# Changing an antibody Fv against a bacterial HIT domain-containing protein

Target, a bacterial HIT domain-containing protein: MTFQLHPRLQQDCIVLGNLPLCQVLMIKEDIGPWLILVPRIADLKEIHHMTDEQQVQFIKESSAVAQLLEDNFTPDKINIGALGNLVPQLHIHHIARFTTDCAWPGPVWGNTNGVIREQSDLLYLIEKLREKLSTLLGFKQ

Starting Fv, numbered sequentially along each chain: VH: EVQLVESGGGLVKPGGSLKLSCAASGFKKRILSLSWVRQTPEKRLEWVAMIKHNSNEKYYPDSVKGRFTISRDNAKNTLYLQMSSLRSEDTAMYYCARSTLPQDFRYWGQGTLVTVSA VL: DIQMTQSPASQSASLGESVTITCLASQTIGKELAWYQQKPGKSPQLLIYAVKFLRDGVPSRFSGSGSGTKFSFKISSLQAEDFVSYYCQQYYDYPFTFGGGTKLEIK

Structure prediction before any mutation:
């Protein structure tokens, strides 16, 4: 069975690479570093539909990504969430939040100003994040 | 349109004090830090103060430490520089600057002139 | 303090030529280096950060390279508006420091 990334995620995100379970994506909007983990399991819609071993692996990967965001961006908070009403494929947001970001203190969903990162900033972040992700066990571009 | 506008410059005698302000408008992006950078009459650029936007961490070079104090009011989108014990070598055009990613000086105001002369 | 030694202090060149400006850091700064342009009577403007990333709107004739302690800034095919001043700046460690500047003059 072949895992396929949902078309909306393909359109709105940049694929940074793969951890052992999750594909790692980056959102293009300029609010804070905003990563998405997508477990590479076909037809998966909910966290509780994964096996116990898969859920443990997901949490390890989620925690590693959250730590990477903390170490590299010094956010005020990390927001983690799964909202699948429009894109039912399970995808889990990991968002570095700042008291100065445009949505603070609210959630980012529906509360961004739509500002896309400058092209140079996008390329810089891709390079930086791939370098840092490459230090994680099993990460492949 | 993003604008940074400095004010408060002027002529002051050595030993005097002056408070500079920088008002910002049009910013939609997250700000990492706010800074003051000065340019001497010899055209040398010198960073003189920085404050994080999301904390009260402040940084100064030794040349102004203890004499200059940076502060901000995020609700008013305003940055301040309180200068005291002014010396002739503090004569410069003072710019405010902001960074978003990384710690470069991404956005600059047009400057306010400070002249320290007897 | 990290000292930034920028050379040359001035450079004459003709339209269409290429020029290279260098900055040497007194210790490694990794890739935390920026380049600024300053037109007469104006504030500096960021052109390049992290050695090689051009701000949007900066023409592709501008480029940067280097790492560690040695950095270069190149303008290919000089245009009339390029004959102004340029500064490098490290943001690796406090205090942040600038090079002495390079004034580019038309010949």
């Amino acid at each position: 069975m072949t895992f396929q990334l949902h078309p909306r995620l393909q359109q709105d995100c940049i694929v940074l690479g793969n951890l052992p379970l999750c594909q790692v994506l980056m959102i293009k909007e300029d609010i804070g570093p905003w990563l998405i983990l997508v477990p590479r399991i076909a037809d998966l819609k909910e966290i509780h539909h994964m096996t116990d071993e898969q859920q443990v692996q997901f949490i390890k990967e989620s925690s590693a990504v959250a730590q990477l965001l903390e170490d590299n961006f010094t956010p005020d908070k990390i927001n983690i969430g799964a909202l699948g009403n429009l894109v039912p494929q399970l995808h889990i947001h990991h968002i570095a939040r700042f008291t100065t970001d445009c949505a603070w203190p609210g959630p980012v969903w529906g509360n961004t100003n739509g500002v896309i990162r400058e092209q140079s900033d996008l390329l810089y972040l891709i390079e930086k994040l791939r370098e840092k992700l490459s230090t994680l066990l099993g990460f492949k571009q | 349109e993003v604008q940074l506008v400095e004010s408060g410059g002027g002529l002051v005698k050595p030993g005097g004090s002056l408070k500079l302000s920088c008002a910002a408008s049009g910013f939609k992006k997250r700000i990492l830090s706010l800074s003051w950078v000065r340019q001497t009459p010899e055209k040398r650029l010198e960073w003189v103060a920085m404050i994080k936007h999301n904390s009260n961490e402040k940084y100064y070079p030794d040349s102004v430490k203890g004499r200059f104090t940076i502060s901000r009011d995020n609700a008013k989108n305003t940055l301040y520089l309180q200068m005291s014990s002014l010396r002739s070598e503090d004569t410069a055009m003072y710019y405010c600057a902001r960074s978003t990613l990384p710690q470069d000086f991404r956005y600059w105001g047009q400057g306010t002139l400070v002249t320290v002369s007897a | 303090d990290i000292q930034m030694t920028q050379s040359p202090a001035s450079q004459s060149a003709s339209l269409g030529e290429s020029v290279t400006i260098t900055c040497l850091a007194s210790q490694t700064i990794g890739k935390e280096l920026a380049w600024y342009q300053q037109k007469p009577g104006k504030s500096p403007q960021l052109l390049i950060y992290a050695v090689k990333f051009l701000r949007d709107g900066v023409p592709s004739r501008f480029s940067g390279s280097g790492s560690g302690t040695k950095f270069s800034f190149k303008i290919s095919s000089l245009q009339a508006e390029d004959f102004v001043s340029y500064y490098c700046q490290q943001y690796y460690d406090y205090p942040f420091t600038f090079g002495g500047g390079t004034k580019l003059e038309i010949k």

All structures and binding effects described here are computed predictions rather than measurements.

## Heavy-chain phenylalanine 27 to tyrosine, light-chain leucine 54 to valine

Heavy-chain Phe27 has no stable target contact, while the light-chain Leu54 backbone hydrogen-bonds to target Ser120. What happens to binding when both change?

Predicted binding increases greatly, making this the running best. Yet Tyr27 makes no stable contact, Val54 only grazes Ser120, and light-chain Tyr49 loses a hydrogen bond to that serine. The contacts do not explain the gain.

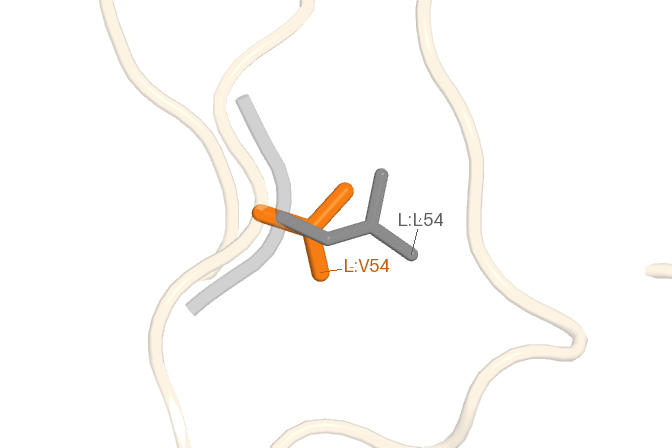
Light-chain leucine 54 to valine, old side chain gray and new orange, with no target residue (blue in other close-ups) near enough to draw. Here and below, any dashes link polar atoms that lie close in one sampled model; the description keeps to bonds found in a majority of the models.

## Heavy-chain lysine 29 to glycine, light-chain valine 54 to leucine

Heavy-chain Lys29 forms a salt bridge with target Asp30 and backbone hydrogen bonds with target Thr100; light-chain Val54 grazes target Ser120. How does this variant fare against the running best?

It is predicted to fare worse and is dropped. Leu54 regains its backbone bond, but Gly29 only brushes Thr100, and heavy-chain Ile31 loses a bond to that threonine. Glycine may loosen the loop, though reverting position 54 could also contribute.

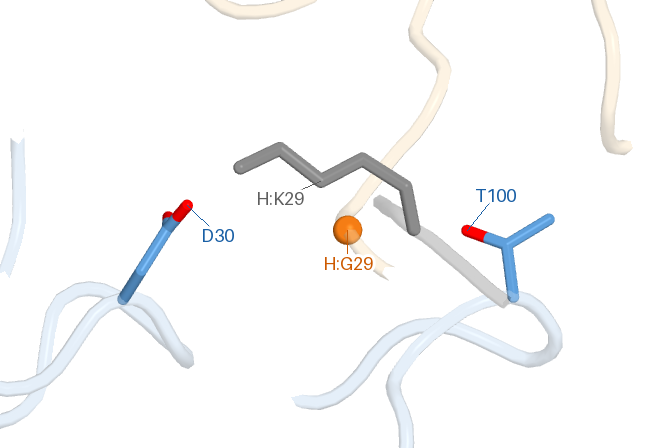
Heavy-chain lysine 29 to glycine, with target Asp30 and Thr100.

## Light-chain tyrosine 49 to glutamate and aspartate 56 to leucine

Tyr49 hydrogen-bonds to target Ser120 and Asp121 and rests against Tyr124. Asp56 lies against target Glu118 and bonds to the backbone of Gln119 and Ser120. Are these changes favourable?

No, they are predicted to be strongly unfavourable and are discarded. No reliable bound arrangement emerges, so the new contacts are unknown. Plausibly, glutamate is repelled by target Asp121, and leucine's side chain cannot supply the aspartate's hydrogen bonds.

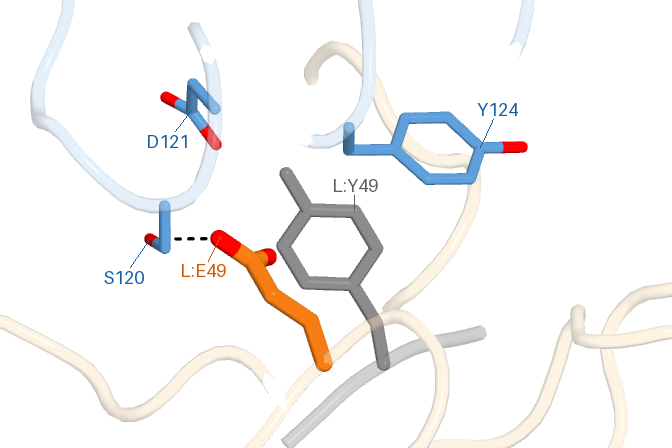
Light-chain tyrosine 49 to glutamate, with target Ser120, Asp121 and Tyr124.

## Heavy-chain lysine 29 to proline and proline 102 to phenylalanine

Lys29 holds target Asp30 and Thr100, while Pro102 scarcely reaches target Tyr124 and Lys128. What does this trial do to binding?

Predicted binding increases, and both changes are kept. Pro29 has no lasting contact, but Phe102, in CDR-H3, lies against Asp121, Tyr124 and Leu125 on a target helix. Covering that surface with a ring probably outweighs the lysine's lost bonds, although neither change is tested alone.

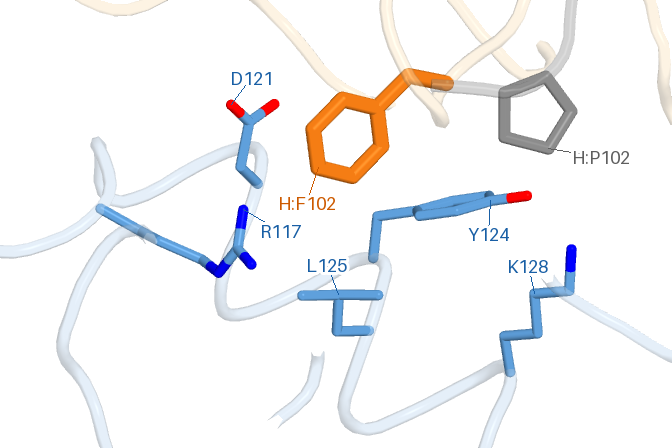
Heavy-chain proline 102 to phenylalanine, with target Asp121, Tyr124 and Leu125.

## Heavy-chain asparagine 54 to aspartate, light-chain tyrosine 49 to phenylalanine

Heavy-chain Asn54 hydrogen-bonds to target Asp76, and light-chain Tyr49, a framework residue, to target Ser120 and Asp121. How does the variant compare with the running best?

It fares worse in the prediction and is set aside. Asp54 bonds to target Thr100 instead. Phe49 keeps the ring's packing but loses its hydrogen bonds, suggesting that the hydroxyl matters, though the heavy-chain change may share the cost.

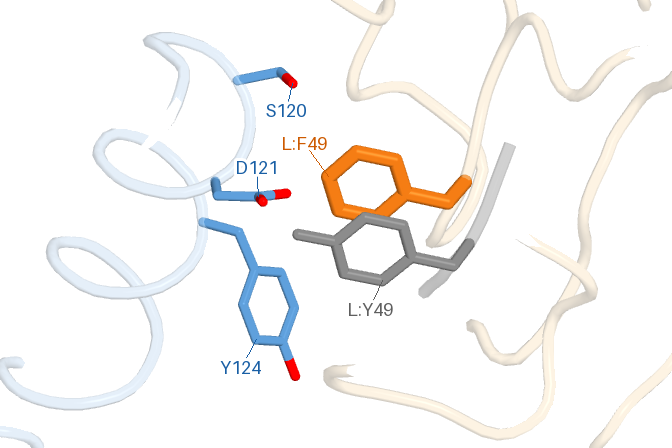
Light-chain tyrosine 49 to phenylalanine, with target Ser120, Asp121 and Tyr124.

## Heavy-chain serine 33 to proline and leucine 101 to aspartate, light-chain tyrosine 92 to asparagine

Heavy-chain Leu101 touches target Phe73; the other two residues make no persistent contact. Is this combination favourable?

Yes, it is predicted to be favourable and becomes the running best. Heavy-chain Asp101 forms a salt bridge with target Arg117, despite lying near the like-charged target Asp30. Heavy-chain Tyr27 now engages target Asp30 and Asn113. These additions may explain the gain, although Pro33 and Asn92, without stable contacts themselves, could act through loop shape.

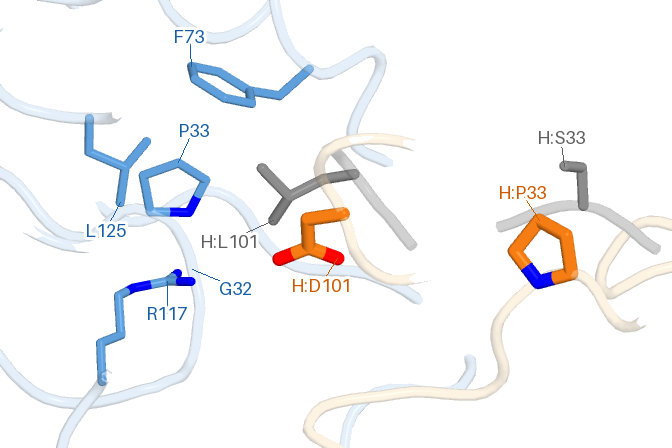
Heavy-chain leucine 101 to aspartate and serine 33 to proline, with target Phe73 and Arg117.

## Heavy-chain phenylalanine 102 to methionine, light-chain arginine 55 to tyrosine

Heavy-chain Phe102 covers target Asp121, Tyr124 and Leu125, and light-chain Arg55 forms a salt bridge with target Glu118. How does binding respond?

Predicted binding decreases sharply, so the running best stands. Met102 touches the same three residues, but Tyr55 merely skims Glu118, and heavy-chain Tyr27 loses several contacts. The missing charge pair is a likely cost, and flexible methionine may also fit less snugly than a ring.

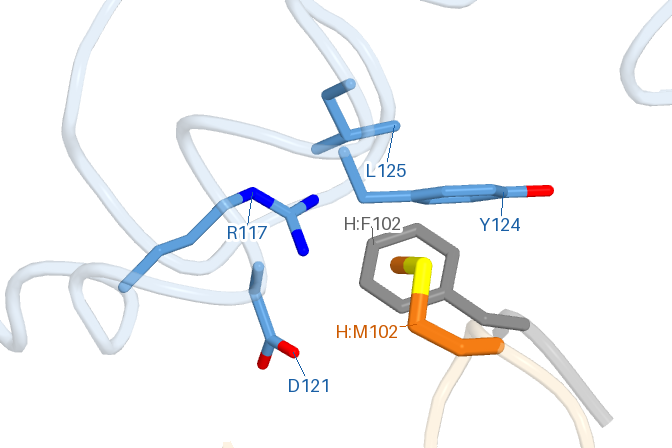
Heavy-chain phenylalanine 102 to methionine, with target Asp121, Tyr124 and Leu125.

## Light-chain phenylalanine 53 to serine and aspartate 56 to asparagine

In CDR-L2, Phe53 rests on target Leu123, Tyr124 and Glu127, while Asp56 bonds to the target backbone at Gln119 and Ser120. How does this pair of changes fare?

It is predicted to fare far worse and is not kept. Ser53 hardly reaches Tyr124. Asn56 removes a like-charge pairing with target Glu118 but loses the Gln119 bond. Lost packing and bonding probably outweigh any relief from repulsion.

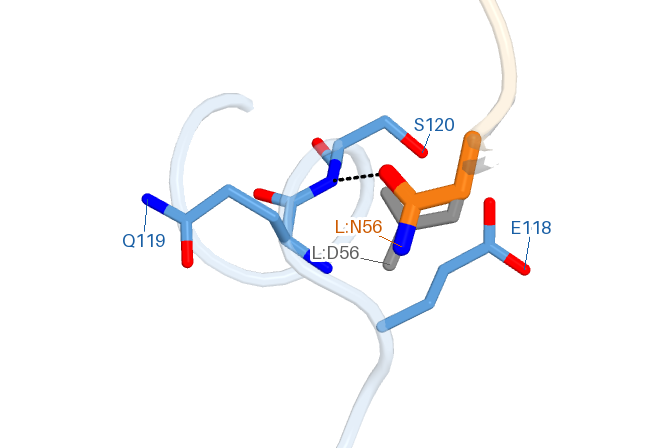
Light-chain aspartate 56 to asparagine, with target Glu118, Gln119 and Ser120.

## Heavy-chain phenylalanine 102 to tryptophan, light-chain aspartate 56 to histidine

Heavy-chain Phe102 sits against the target helix around Tyr124, and light-chain Asp56 bonds to its start at Gln119 and Ser120. Are these replacements favourable?

No, the prediction is strongly unfavourable, and neither is retained. Trp102 keeps the same partners, whereas His56 makes only a backbone bond to target Glu118. Aspartate may suit the exposed backbone amides at a helix's start especially well. Tryptophan's bulk could also matter, as heavy-chain Tyr27 and Ile31 lose bonds.

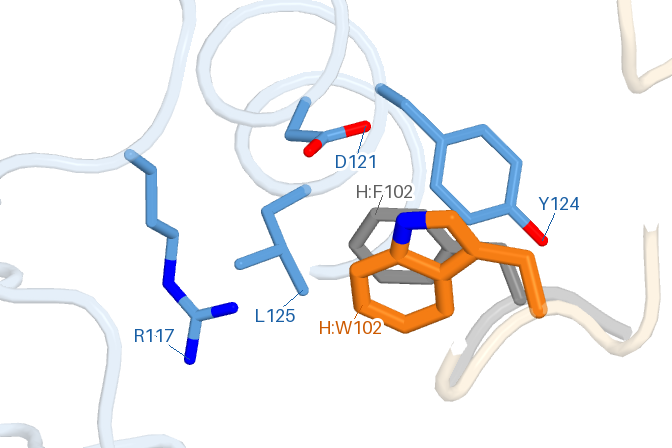
Heavy-chain phenylalanine 102 to tryptophan, with target Asp121, Tyr124 and Leu125.

## Heavy-chain arginine 30 to lysine and phenylalanine 102 to asparagine

Arg30 lies against target Phe98 and Asp101, and Phe102 against target Asp121, Tyr124 and Leu125. What happens to binding here?

Computed binding falls steeply, leaving the running best unchanged. Lys30 only brushes target Thr100 and Asp101, and Asn102 retains just target Tyr124. Both positions lose packing, the likely cause: lysine keeps arginine's charge without its flat end, and asparagine is small and polar.

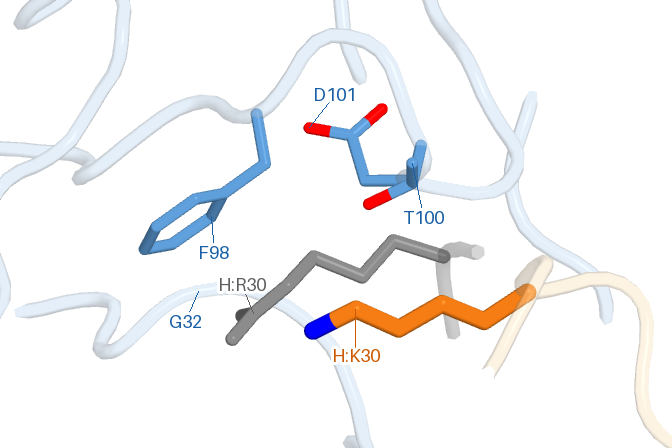
Heavy-chain arginine 30 to lysine, with target Phe98, Thr100 and Asp101.

## Heavy-chain tyrosine 27 to phenylalanine and arginine 106 to alanine

Tyr27 hydrogen-bonds to the target Asp30 backbone and touches target Asn113 and Val115. Arg106 forms salt bridges with target Glu118 and Asp121. How does this variant fare?

It is predicted to fare much worse and is dropped. Neither new residue keeps a stable contact. Heavy-chain Gln103 gains a hydrogen bond to target Asp121, apparently too little to replace the hydroxyl and salt bridges.

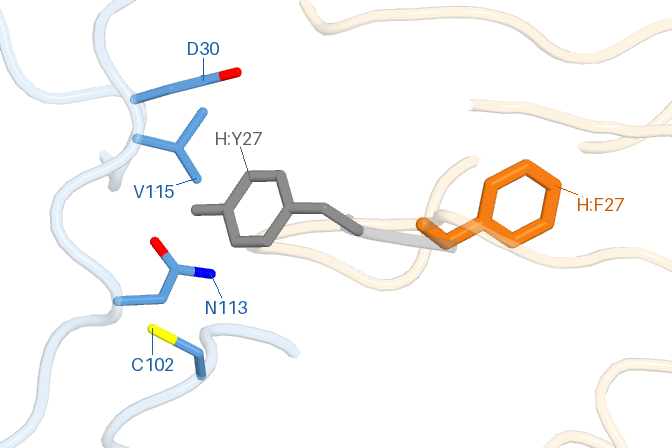
Heavy-chain tyrosine 27 to phenylalanine, with target Asp30, Asn113 and Val115.

## Heavy-chain proline 29 to serine and arginine 30 to tyrosine

In the running best, Pro29 touches target Asp30 and shares a backbone hydrogen bond with target Cys102; Arg30 meets target Phe98 and Asp101. Is changing both favourable?

No, it is modelled as strongly unfavourable and is discarded. Neither Ser29 nor Tyr30 holds the target, although heavy-chain Lys28 gains a salt bridge with target Asp30. Without proline's rigidity, CDR-H1 may settle differently.

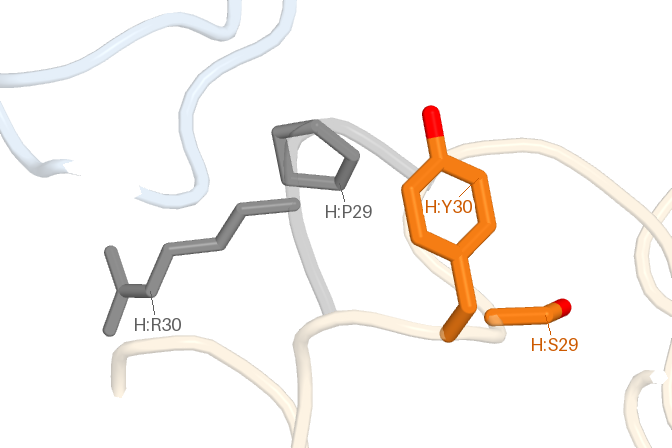
Heavy-chain proline 29 to serine and arginine 30 to tyrosine, the old binder overlaid on the new pose, with no target residue near enough to draw.

## Heavy-chain arginine 30 to tyrosine, light-chain valine 54 to arginine

Heavy-chain Arg30 rests on target Phe98 and Asp101, while light-chain Val54 grazes target Ser120. What do these changes do to binding?

Predicted binding decreases greatly, and the running best stays. Tyr30 keeps the arginine's partners and adds target Ile31 and Gly32, while the Arg54 backbone bonds to Ser120. The new contacts do not explain the decline, though heavy-chain Tyr27 losing target Asp30 may contribute.

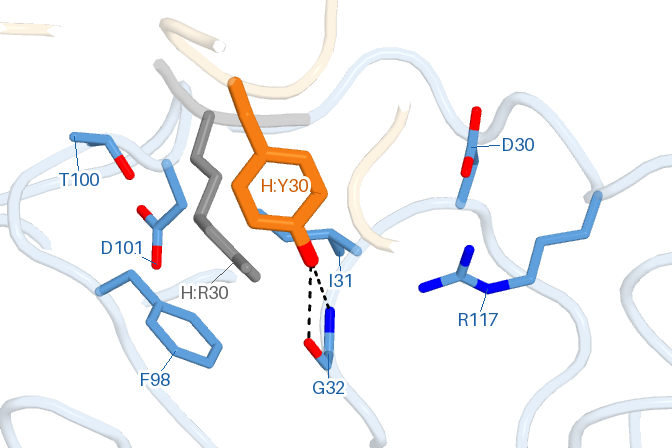
Heavy-chain arginine 30 to tyrosine, with target Ile31, Gly32, Phe98 and Asp101.

## Heavy-chain leucine 32 to serine and arginine 106 to alanine

Leu32 has no lasting target contact, whereas Arg106 pairs with target Glu118 and Asp121. How does this trial compare with the running best?

It fares far worse in the prediction and is rejected. The modelled complex is too uncertain to assign contacts. Both trials containing Ala106 decline steeply, which points to the salt bridges, but losing Leu32 could also unsettle its loop.

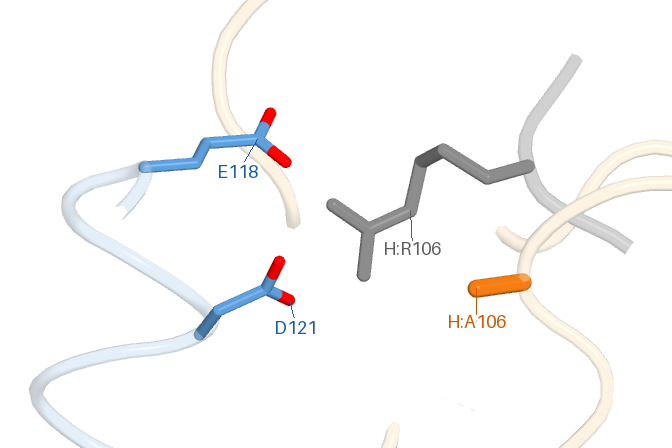
Heavy-chain arginine 106 to alanine, with target Glu118 and Asp121.

## What this target wants from a binder

The best design overall is: VH: EVQLVESGGGLVKPGGSLKLSCAASGYKPRILPLSWVRQTPEKRLEWVAMIKHNSNEKYYPDSVKGRFTISRDNAKNTLYLQMSSLRSEDTAMYYCARSTDFQDFRYWGQGTLVTVSA VL: DIQMTQSPASQSASLGESVTITCLASQTIGKELAWYQQKPGKSPQLLIYAVKFVRDGVPSRFSGSGSGTKFSFKISSLQAEDFVSYYCQQYNDYPFTFGGGTKLEIK

It carries heavy-chain Tyr27, Pro29, Pro33, Asp101 and Phe102 with light-chain Val54 and Asn92. It is predicted to bind far better than the start, through a confidently modelled interface.

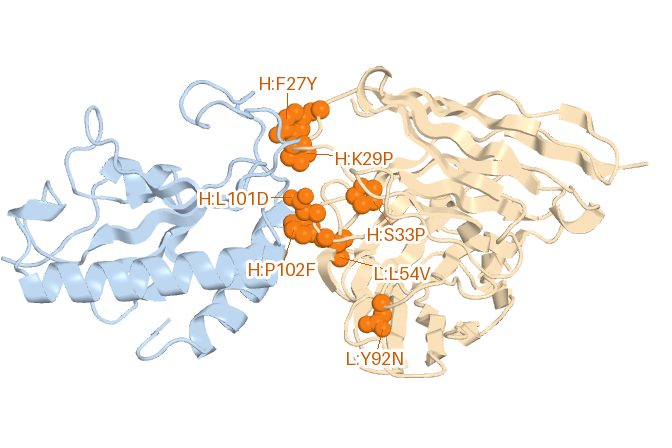
The final complex, target pale blue and binder pale orange, with side chains that differ from the start as orange spheres.

Because changes come in groups, individual preferences are inferences. Along the target helix, the predictions favour phenylalanines at heavy-chain 102 and light-chain 53 around target Tyr124, a hydrogen-bonding tyrosine at light-chain 49, and aspartate at light-chain 56 against the helix's start. They also favour complementary charges: heavy-chain Arg106 for target Glu118 and Asp121, light-chain Arg55 for target Glu118, and heavy-chain Asp101 for target Arg117. Against the target's loops, they favour heavy-chain Tyr27 with its hydroxyl, a rigid Pro29, and Arg30.

The predictions argue against removing those arginines or hydroxyls, replacing the phenylalanines, or neutralising light-chain Asp56 merely because a like charge sits nearby.